Target, a single-stranded DNA binding protein from Acrochaetiaceae: MNFCFLTAQIATWPEKYISKKGKLFTHFFIRVPNPKKGNPFFYIHASARQETALQLINWYARGDYILLEGHLRLNMSANRNYHLELNILRESPLVLEL

Starting antibody Fv: VH: QVQLQESGPGLVKPSETLSLTCAVSGYAISVATRWGWIRQPPGKGLEWIGSISHFGSAKYNPSLKSRVTISVDTSKNQFSLKLSSVTAADTAVYYCAGLHVIFAAIDNWGQGTLVTVSS VL: QSVLTQPPSVSAAPGQKVTISCSGSSSDFEDLLVSWYQQLPGTAPKLLIYDNNKRASGIPDRFSGSKSGTSATLGITGLQTGDEADYYCGTEDDNHIYVFGGGTKLEIK

Backbone model:
């Protein structure tokens, strides 16, 4: 079972992609704070499909804070490094005002 | 280490298509990098031509967009440039390059190849 | 479409300091990330500075970057004759369109 909630900052603009079958998707990067000295952030690859992708593309920009709900997946690159990907199911804006 | 190597004809006739390939080694083509082309006419500055994502989404310099096609082949770890209807103004050193997606920085450059457009 | 403006040349003596400016033509520049590239004579460019002020791997700390408003600055201290090169700023907009400045020739006299 794989399900997570994550608060993050958008690190790259969500870009629109159309699959060969005409399906909308997006890939971008998010970042979370690392309180340790010298490494202020770590980055997570994020992806979304269809309506969720459309919302991310149209309503969010680099620097925005966001609440994400989805699945974590490990991808192995050709050089044996693992990369974490968040497959986003739902997004919500995160407003940090009182 | 990541290495980029341009290949293709160094001489192209006017009105024909300039075609270059970039082979990437030491790094698998992935979502972390956009791959692209930059040119430099002799004695002049750098001009970005375009880039392509791992998923095949290309973006082009608006001044060249009607004549440019960039393609990626992830199975061969290669990407390519086609520039149609060339003139003498397209004579330049052509660089292939890798752009880091997170920092929007061109962190890997090929050695460059001179392409001359001449009758 | 953004335009990045750089002075065409700057000069200084060995051991001195120089700054090279890069000005964006639109207010969107404030939100963009600026990189700096060095092109030594007869060679491909290489990345010096990314993310406005971070040094690329292997770049000595006498190279620095800063950005404020619609202007970015490359600083070079302790100038050496090997620093004689062309220097370019560059940035990518939110639609992945990249632009370089016109370049600045650094002369060491």
């Amino acid at each position: 079972m794989n399900f997570c909630f994550l608060t993050a900052q958008i690190a790259t603009w969500p870009e629109k992609y159309i699959s060969k079958k005409g399906k909308l998707f997006t890939h971008f990067f998010i970042r979370v704070p690392n309180p340790k000295k010298g490494n202020p952030f770590f980055y997570i690859h994020a992806s979304a499909r269809q309506e969720t992708a459309l919302q991310l593309i149209n309503w969010y920009a680099r620097g925005d804070y966001i609440l994400l709900e989805g699945h974590l997946r490990l991808n192995m690159s050709a050089n044996r490094n693992y990369h974490l990907e968040l497959n986003i199911l739902r997004e919500s804006p995160l407003v940090l005002e009182l | 280490q990541v290495q980029l190597q341009e290949s293709g004809p160094g001489l192209v006739k006017p009105s024909e298509t300039l075609s270059l390939t970039c082979a990437v080694s030491g790094y698998a083509i992935s979502v972390a990098t956009r791959w692209g082309w930059i040119r430099q006419p002799p004695g002049k500055g750098l001009e970005w031509i375009g880039s392509i994502s791992h998923f095949g989404s290309a973006k082009y310099n608006p001044s060249l967009k009607s004549r440019v096609t960039i393609s990626v082949d992830t199975s061969k770890n290669q990407f390519s440039l086609k520039l149609s209807s060339v003139t003498a103004a397209d004579t330049a050193v052509y660089y292939c390059a890798g752009l880091h997606v997170i920092f929007a920085a061109i962190d890997n450059w090929g050695q460059g190849t001179l392409v001359t457009v001449s009758s | 479409q953004s335009v990045l403006t750089q002075p065409p040349s700057v000069s200084a003596a060995p051991g001195q300091k120089v700054t090279i400016s890069c000005s964006g033509s639109s207010s969107d520049f404030e939100d963009l990330l600026v990189s700096w590239y060095q092109q030594l004579p007869g060679t491909a460019p290489k990345l010096l500075i990314y993310d406005n002020n971070k040094r690329a791997s292997g770049i000595p700390d006498r190279f620095s970057g800063s950005k404020s408003g619609t202007s970015a600055t490359l600083g070079i201290t302790g100038l050496q004759t090997g620093d004689e090169a062309d220097y370019y700023c560059g940035t990518e907009d939110d639609n992945h369109i990249y632009v370089f400045g016109g370049g600045t020739k650094l002369e060491i006299k």

The site is a stretch of strands carrying Glu15, Tyr17, Phe25, His27, Phe29, Tyr43 and His45, with Trp13 and Arg62 in loops. VH covers the largely aromatic strand surface, while VL meets Trp13 and Arg62, and both chains reach Glu15. Binder residues are marked VH or VL, and unmarked residues are the target's. Numbering is sequential along each chain. All structures and binding outcomes here are computed predictions, not assay results.

## Variant 1

A first look at VH F55L with VL L33F predicts weaker binding. In CDR-H2, VH Phe55 lies against Tyr17, Phe25 and His27, whereas leucine here reaches only Tyr17. VL position 33 keeps its contact with Arg62. Lost aromatic packing may be the cost, though the two edits cannot be separated.

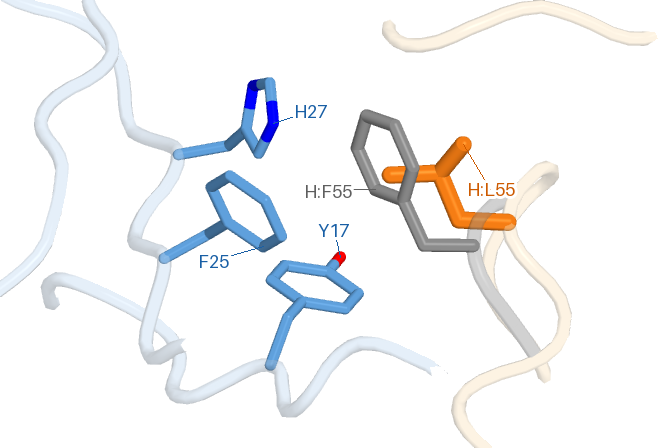
VH F55L beside Tyr17, Phe25 and His27, with the old side chain gray, the new one orange and target residues blue. The close-ups each come from a single predicted structure, whose polar contacts are dashed; the text goes by what most predictions agree on, which may be fewer bonds.

## Variant 2

The binder with VH S53G/I102M should bind far less avidly than the parent sequence. In the parent, VH Ser53 touches Tyr17 and VH Ile102, in CDR-H3, sits against Phe29 and Tyr43. The variant cannot be placed reliably. Glycine and methionine both add flexibility, which might loosen these contacts.

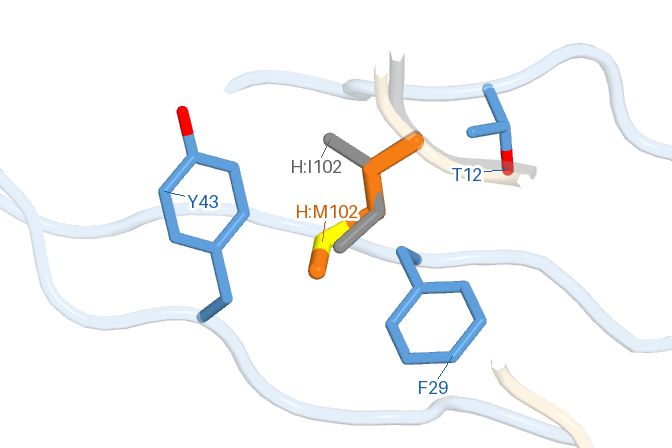
VH I102M with Thr12, Phe29 and Tyr43.

## Variant 3

Modelling VH V31G/F55H with VL L32W/L33Y shows a large loss of binding. The edits remove the valine resting on His45, put a more polar ring by Tyr17 and enlarge two leucines near Arg62. No dependable complex emerges to show which matters.

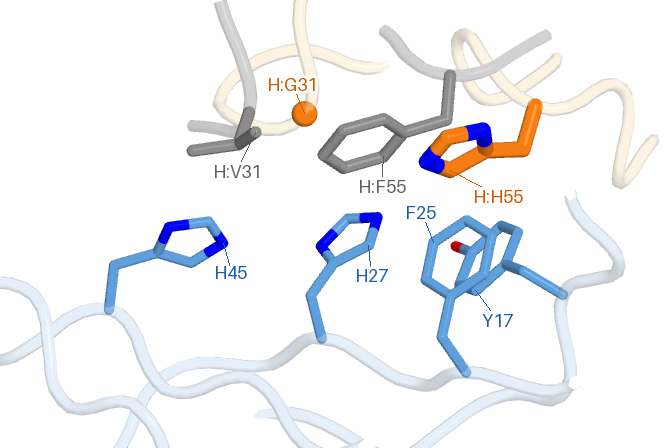
VH V31G/F55H with Tyr17, Phe25, His27 and His45.

## Variant 4

The form with VH V101Y and VL D31Q is predicted to perform on a par with the parent sequence. Tyrosine keeps valine's contact with Phe29, reaches Thr12 and hydrogen-bonds to Glu15, while VH Phe55 loses Phe25. The backbone hydrogen bond from VL position 31 to Arg62 survives. The added contacts bring no net gain, and neither edit is kept.

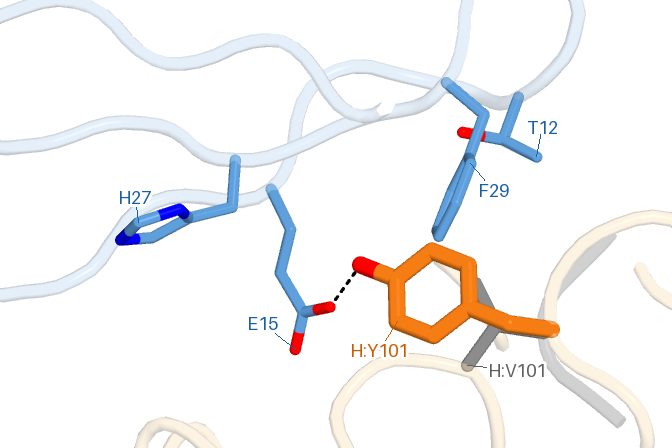
VH V101Y with Thr12, Glu15, His27 and Phe29.

## Variant 5

Variant VH S57I/I102F behaves in the model as a severely compromised binder. Its placement is uncertain, but isoleucine lacks the hydroxyl VH Ser57 offers Glu15, and phenylalanine may fit poorly where VH Ile102 meets Phe29 and Tyr43.

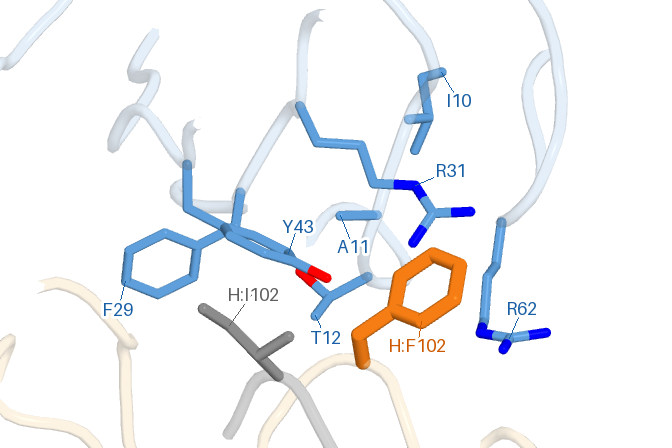
VH I102F among target residues including Thr12, Phe29 and Tyr43.

## Variant 6

A quick pass on VH A32E with VL D94S predicts better binding. VH position 32, which grazed Phe29, now also grazes Asn79, and VL position 94 stays against Trp13. The larger change is nearby in CDR-H1: VH Tyr27 meets Asn79, and VH Ala28 touches Ala78 and makes a backbone hydrogen bond to Asn79. VH Phe55 loses Phe25.

The gain may come from engaging this target loop, or from removing a charge beside the Trp13 ring. Both edits enter the parent sequence.

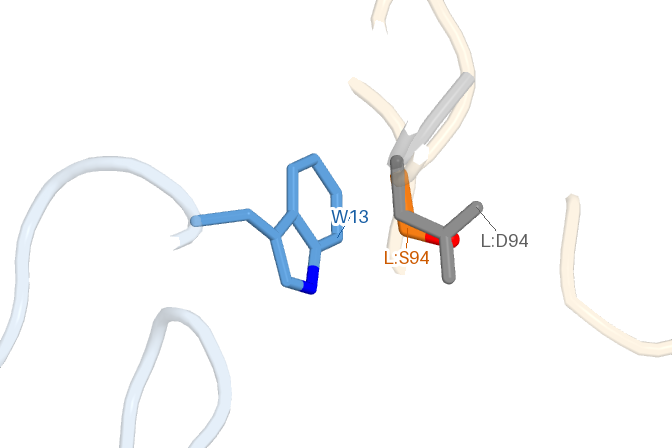
VL D94S beside Trp13.

## Variant 7

With VH F55L/S57N, the binder should bind about as avidly as the parent sequence. This time leucine keeps Tyr17 and His27 and adds Phe25. Asparagine preserves serine's contacts with Glu15 and Tyr17 and adds a hydrogen bond to the Lys16 backbone. A ring at VH position 55 thus seems dispensable in this setting, but neither edit is carried forward.

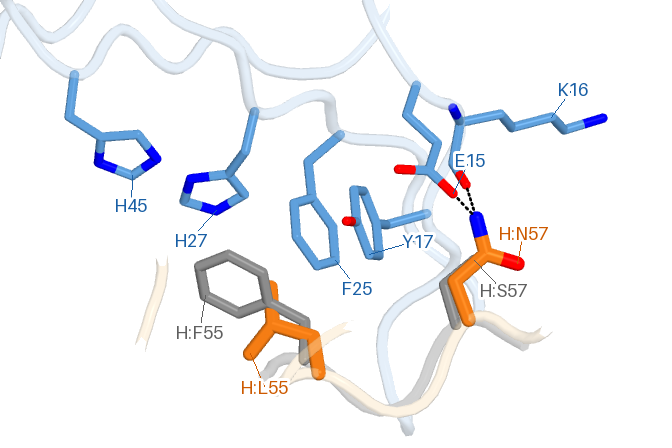
VH F55L/S57N with Glu15, Lys16, Tyr17, Phe25 and His27.

## Variant 8

Evaluating VH H54Y with VL H96F gives a computed gain in binding. Neither residue at VH position 54 holds a steady target contact. In CDR-L3, VL His96 lies against Glu15, and phenylalanine spans both Glu15 and Trp13. A nonpolar ring against the indole is the likelier explanation, though an indirect VH effect remains possible. Both edits are kept.

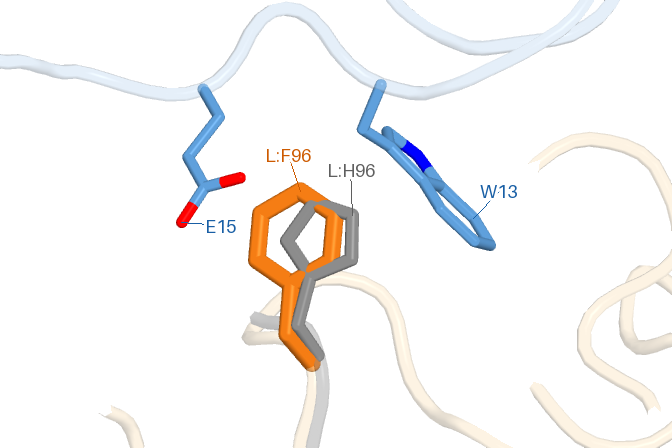
VL H96F with Trp13 and Glu15.

## Variant 9

The form with VH A28S/I102V and VL S94P/F96H is expected to perform worse than the parent sequence. Valine retains Phe29 and Tyr43, and proline retains Trp13. Histidine, however, trades packing against Trp13 for a hydrogen bond to its backbone. VH Ser28 bonds to Asn79 but gives up Ala78, and VH Tyr27 loses Asn79. Either region could account for the decline.

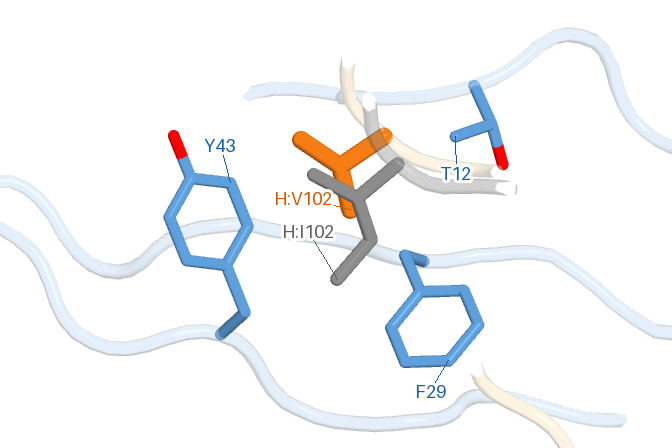
VH I102V with Thr12, Phe29 and Tyr43.

## Variant 10

VH S57N with VL D31Y/D93I/F96W is modelled as a weaker binder. Asparagine again bonds to Glu15 and the Lys16 backbone, as in the neutral variant 7, so suspicion falls on VL. There, the hydrogen bond to Arg62 disappears, and VL positions 93 and 94 lose touch with Trp13. The new tryptophan covers Thr12 and Trp13 but leaves Glu15.

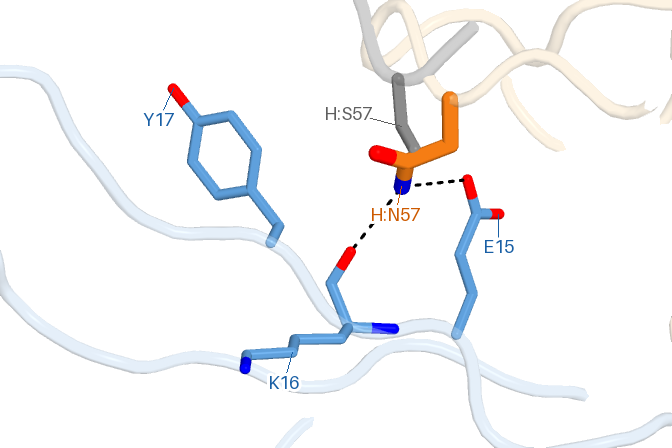
VH S57N with Glu15, Lys16 and Tyr17.

## Variant 11

In the prediction, VL D93W/S94I seems to hurt binding. Tryptophan loses aspartate's slight contact with Trp13, and isoleucine only brushes the ring that serine sat against. VH Phe55 also loses a contact it has in the parent, with His45. Larger side chains here give less contact, perhaps by shifting CDR-L3.

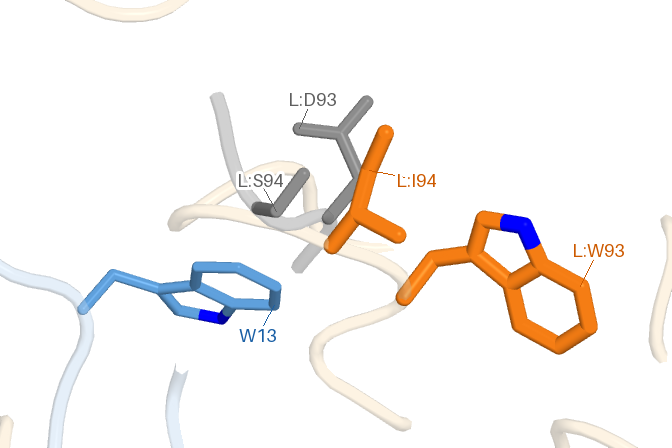
VL D93W/S94I beside Trp13.

## Variant 12

The binder with VH A28S and VL F96H should bind less avidly than the parent sequence. As in variant 9, VH position 28 loses Ala78, VH Tyr27 loses Asn79, and VL position 96 no longer packs against Trp13. This pair is therefore enough for a decline without the valine and proline edits, though each member's share is unresolved.

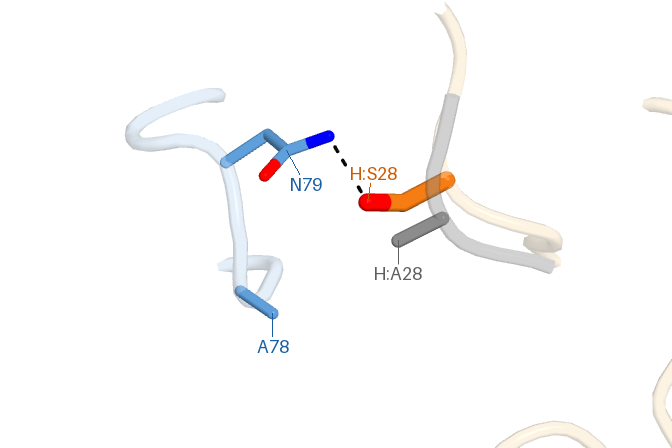
VH A28S with Ala78 and Asn79.

## Variant 13

Binding is computed to suffer with VH S57E and VL F96Y. Glutamate gives up serine's hydrogen bond to Glu15, plausibly through charge repulsion, and turns to Tyr17 and His27. Tyrosine keeps phenylalanine's contacts and bonds to the Trp13 backbone, and VH Lys59 gains a salt bridge to Glu15. These additions apparently fail to offset the losses, which include CDR-H1's hydrogen bond to Asn79 and the contact of VH Phe55 with Tyr17.

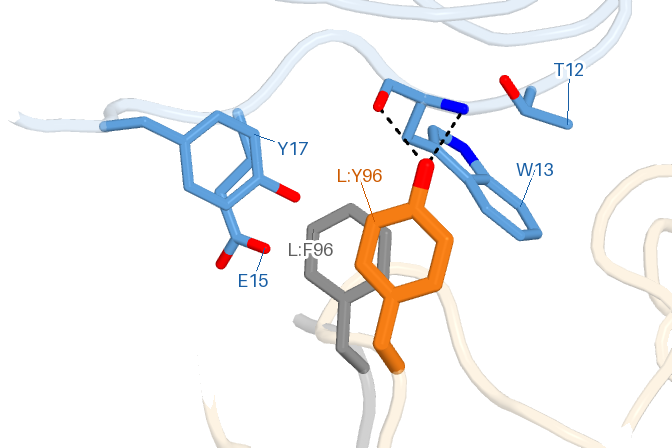
VL F96Y with Thr12, Trp13, Glu15 and Tyr17.

## Variant 14

VH F55T with VL S94L is predicted to perform far worse than the parent sequence. VH Phe55 spans Tyr17, His27 and His45, while threonine scarcely reaches Tyr17, and VH Ser57 loses its bond to Glu15. Leucine maintains the Trp13 contact, so the likelier problem is a CDR-H2 side chain too short for the aromatic surface.

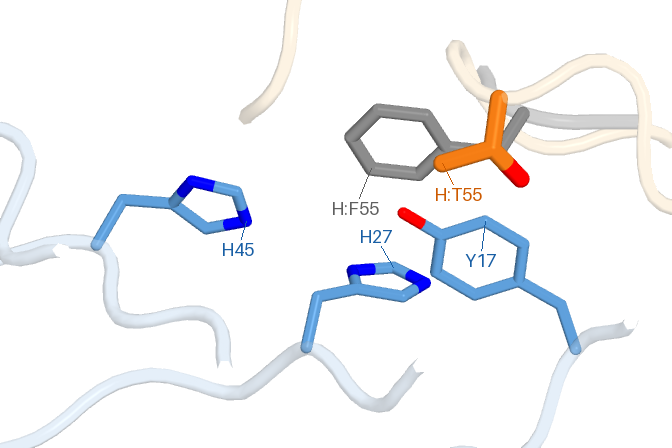
VH F55T with Tyr17, His27 and His45.

## Variant 15

Variant VH F55Y/I102F is modelled as a much poorer binder. Tyrosine keeps Tyr17 and His27, hydrogen-bonds to the latter and loses His45. Phenylalanine still meets Phe29 and Tyr43. These contacts do not explain so large a drop, although VH I102F also figures in the steep loss of variant 5.

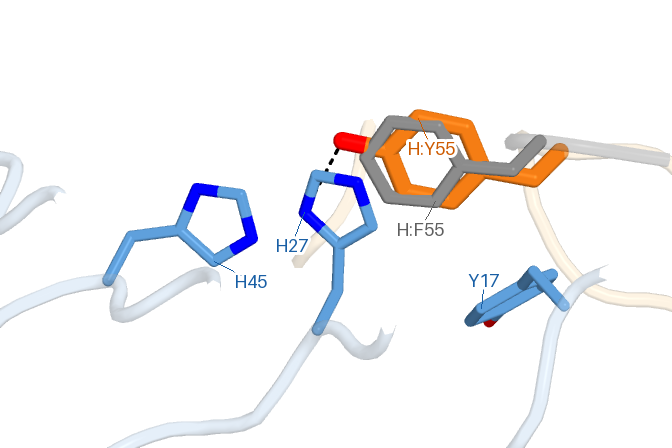
VH F55Y with Tyr17, His27 and His45.

## Variant 16

A pass on VH Y27L/A28T/E32F with VL L33W predicts weaker binding. Leucine loses tyrosine's contact with Asn79, and threonine bonds to Asn79 but leaves Ala78. Phenylalanine adds packing against Phe29 and His83, and tryptophan stays on Arg62. Once again, a decline accompanies thinner contact with Ala78 and Asn79, though no edit is isolated.

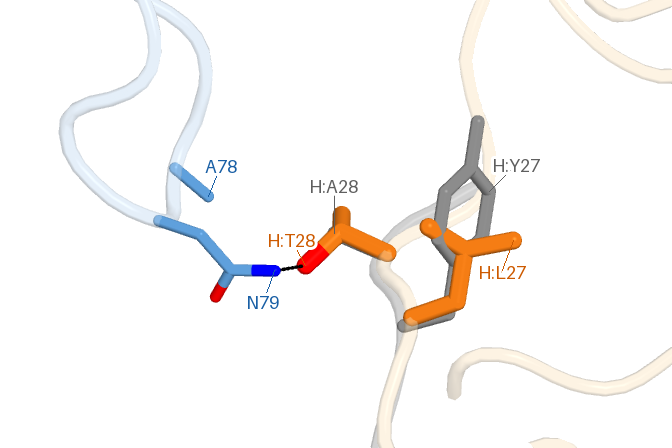
VH Y27L/A28T with Ala78 and Asn79.

## Variant 17

With VH V31Q/S57W, the binder should bind far less avidly than the parent sequence. A longer, polar residue replaces the valine on His45, and a bulky indole replaces the serine bonded to Glu15. Crowding is plausible, but there is no trustworthy model of the complex to check it against.

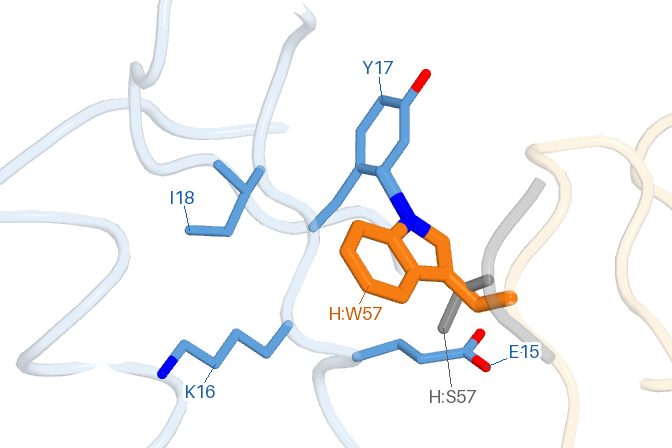
VH S57W with Glu15, Lys16, Tyr17 and Ile18.

## Variant 18

Evaluating VH S30G with VL D31K/E92Y/I97R shows improved predicted binding. The edited positions behave much as before: VH Gly30 grazes Asn79, VL Lys31 keeps the backbone bond to Arg62, VL Tyr92 grazes Trp13, and VL Arg97 has no steady contact. Elsewhere, VH Val31 and VH Glu32 settle against Phe29, with the latter also meeting Tyr82, while VH Ala28 loses Ala78 and VH Phe55 loses His45.

The benefit may be indirect, through loop shape or a more positive VL. All four edits are kept.

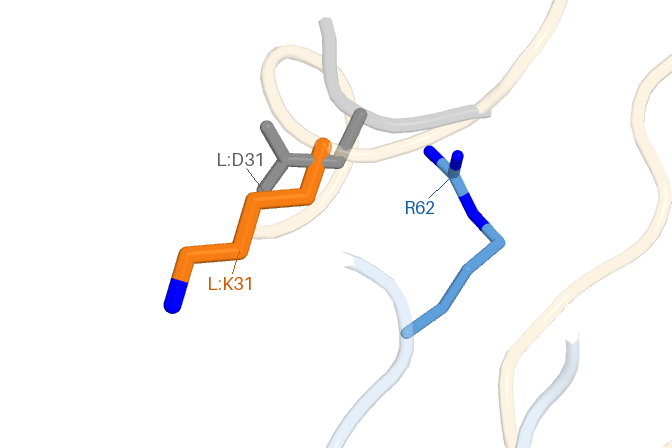
VL D31K beside Arg62.

## What the target wants

The best design is variant 18, carrying VH S30G/A32E/H54Y and VL D31K/E92Y/D94S/H96F/I97R. It is predicted to bind far better than the start, with a confidently modelled interface.

Final sequence: VH: QVQLQESGPGLVKPSETLSLTCAVSGYAIGVETRWGWIRQPPGKGLEWIGSISYFGSAKYNPSLKSRVTISVDTSKNQFSLKLSSVTAADTAVYYCAGLHVIFAAIDNWGQGTLVTVSS VL: QSVLTQPPSVSAAPGQKVTISCSGSSSDFEKLLVSWYQQLPGTAPKLLIYDNNKRASGIPDRFSGSKSGTSATLGITGLQTGDEADYYCGTYDSNFRYVFGGGTKLEIK

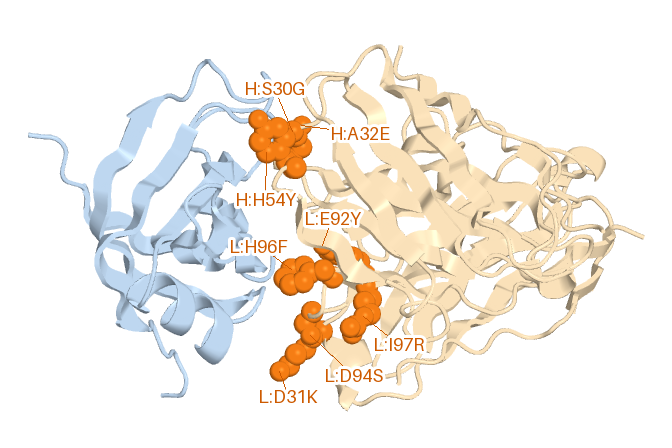
The final complex, with the target pale blue, the binder pale orange and side chains that differ from the start as orange spheres.

The predictions favor nonpolar packing across the target's aromatic strands: VH Val31 on Phe29 and His45, VH Val101 on Thr12 and Phe29, VH Ile102 on Phe29, Tyr43 and Tyr82, and VH Phe55 on Tyr17 and His27. Glu15 takes polar partners, a salt bridge from VH Arg34 and a hydrogen bond from a small donor at VH position 57. Leucine and asparagine are tolerated together at VH positions 55 and 57.

At Trp13, the favored arrangement is phenylalanine at VL position 96 and a small serine at VL position 94, supported by VL Leu32. Arg62 takes packing from VL Leu33 and a backbone bond from VL position 31, which aspartate, glutamine and lysine all preserve. In CDR-H1, the best designs keep VH Tyr27 and VH Ala28 alongside VH Glu32.

Since every variant combines edits, the cautions are inferences. The predictions argue against bulky or acidic residues at VH position 57, short or polar ones at VH position 55, replacing VH Val31 or VH Ile102, hydroxyl side chains at VH position 28, and large hydrophobic residues at VL positions 93 and 94.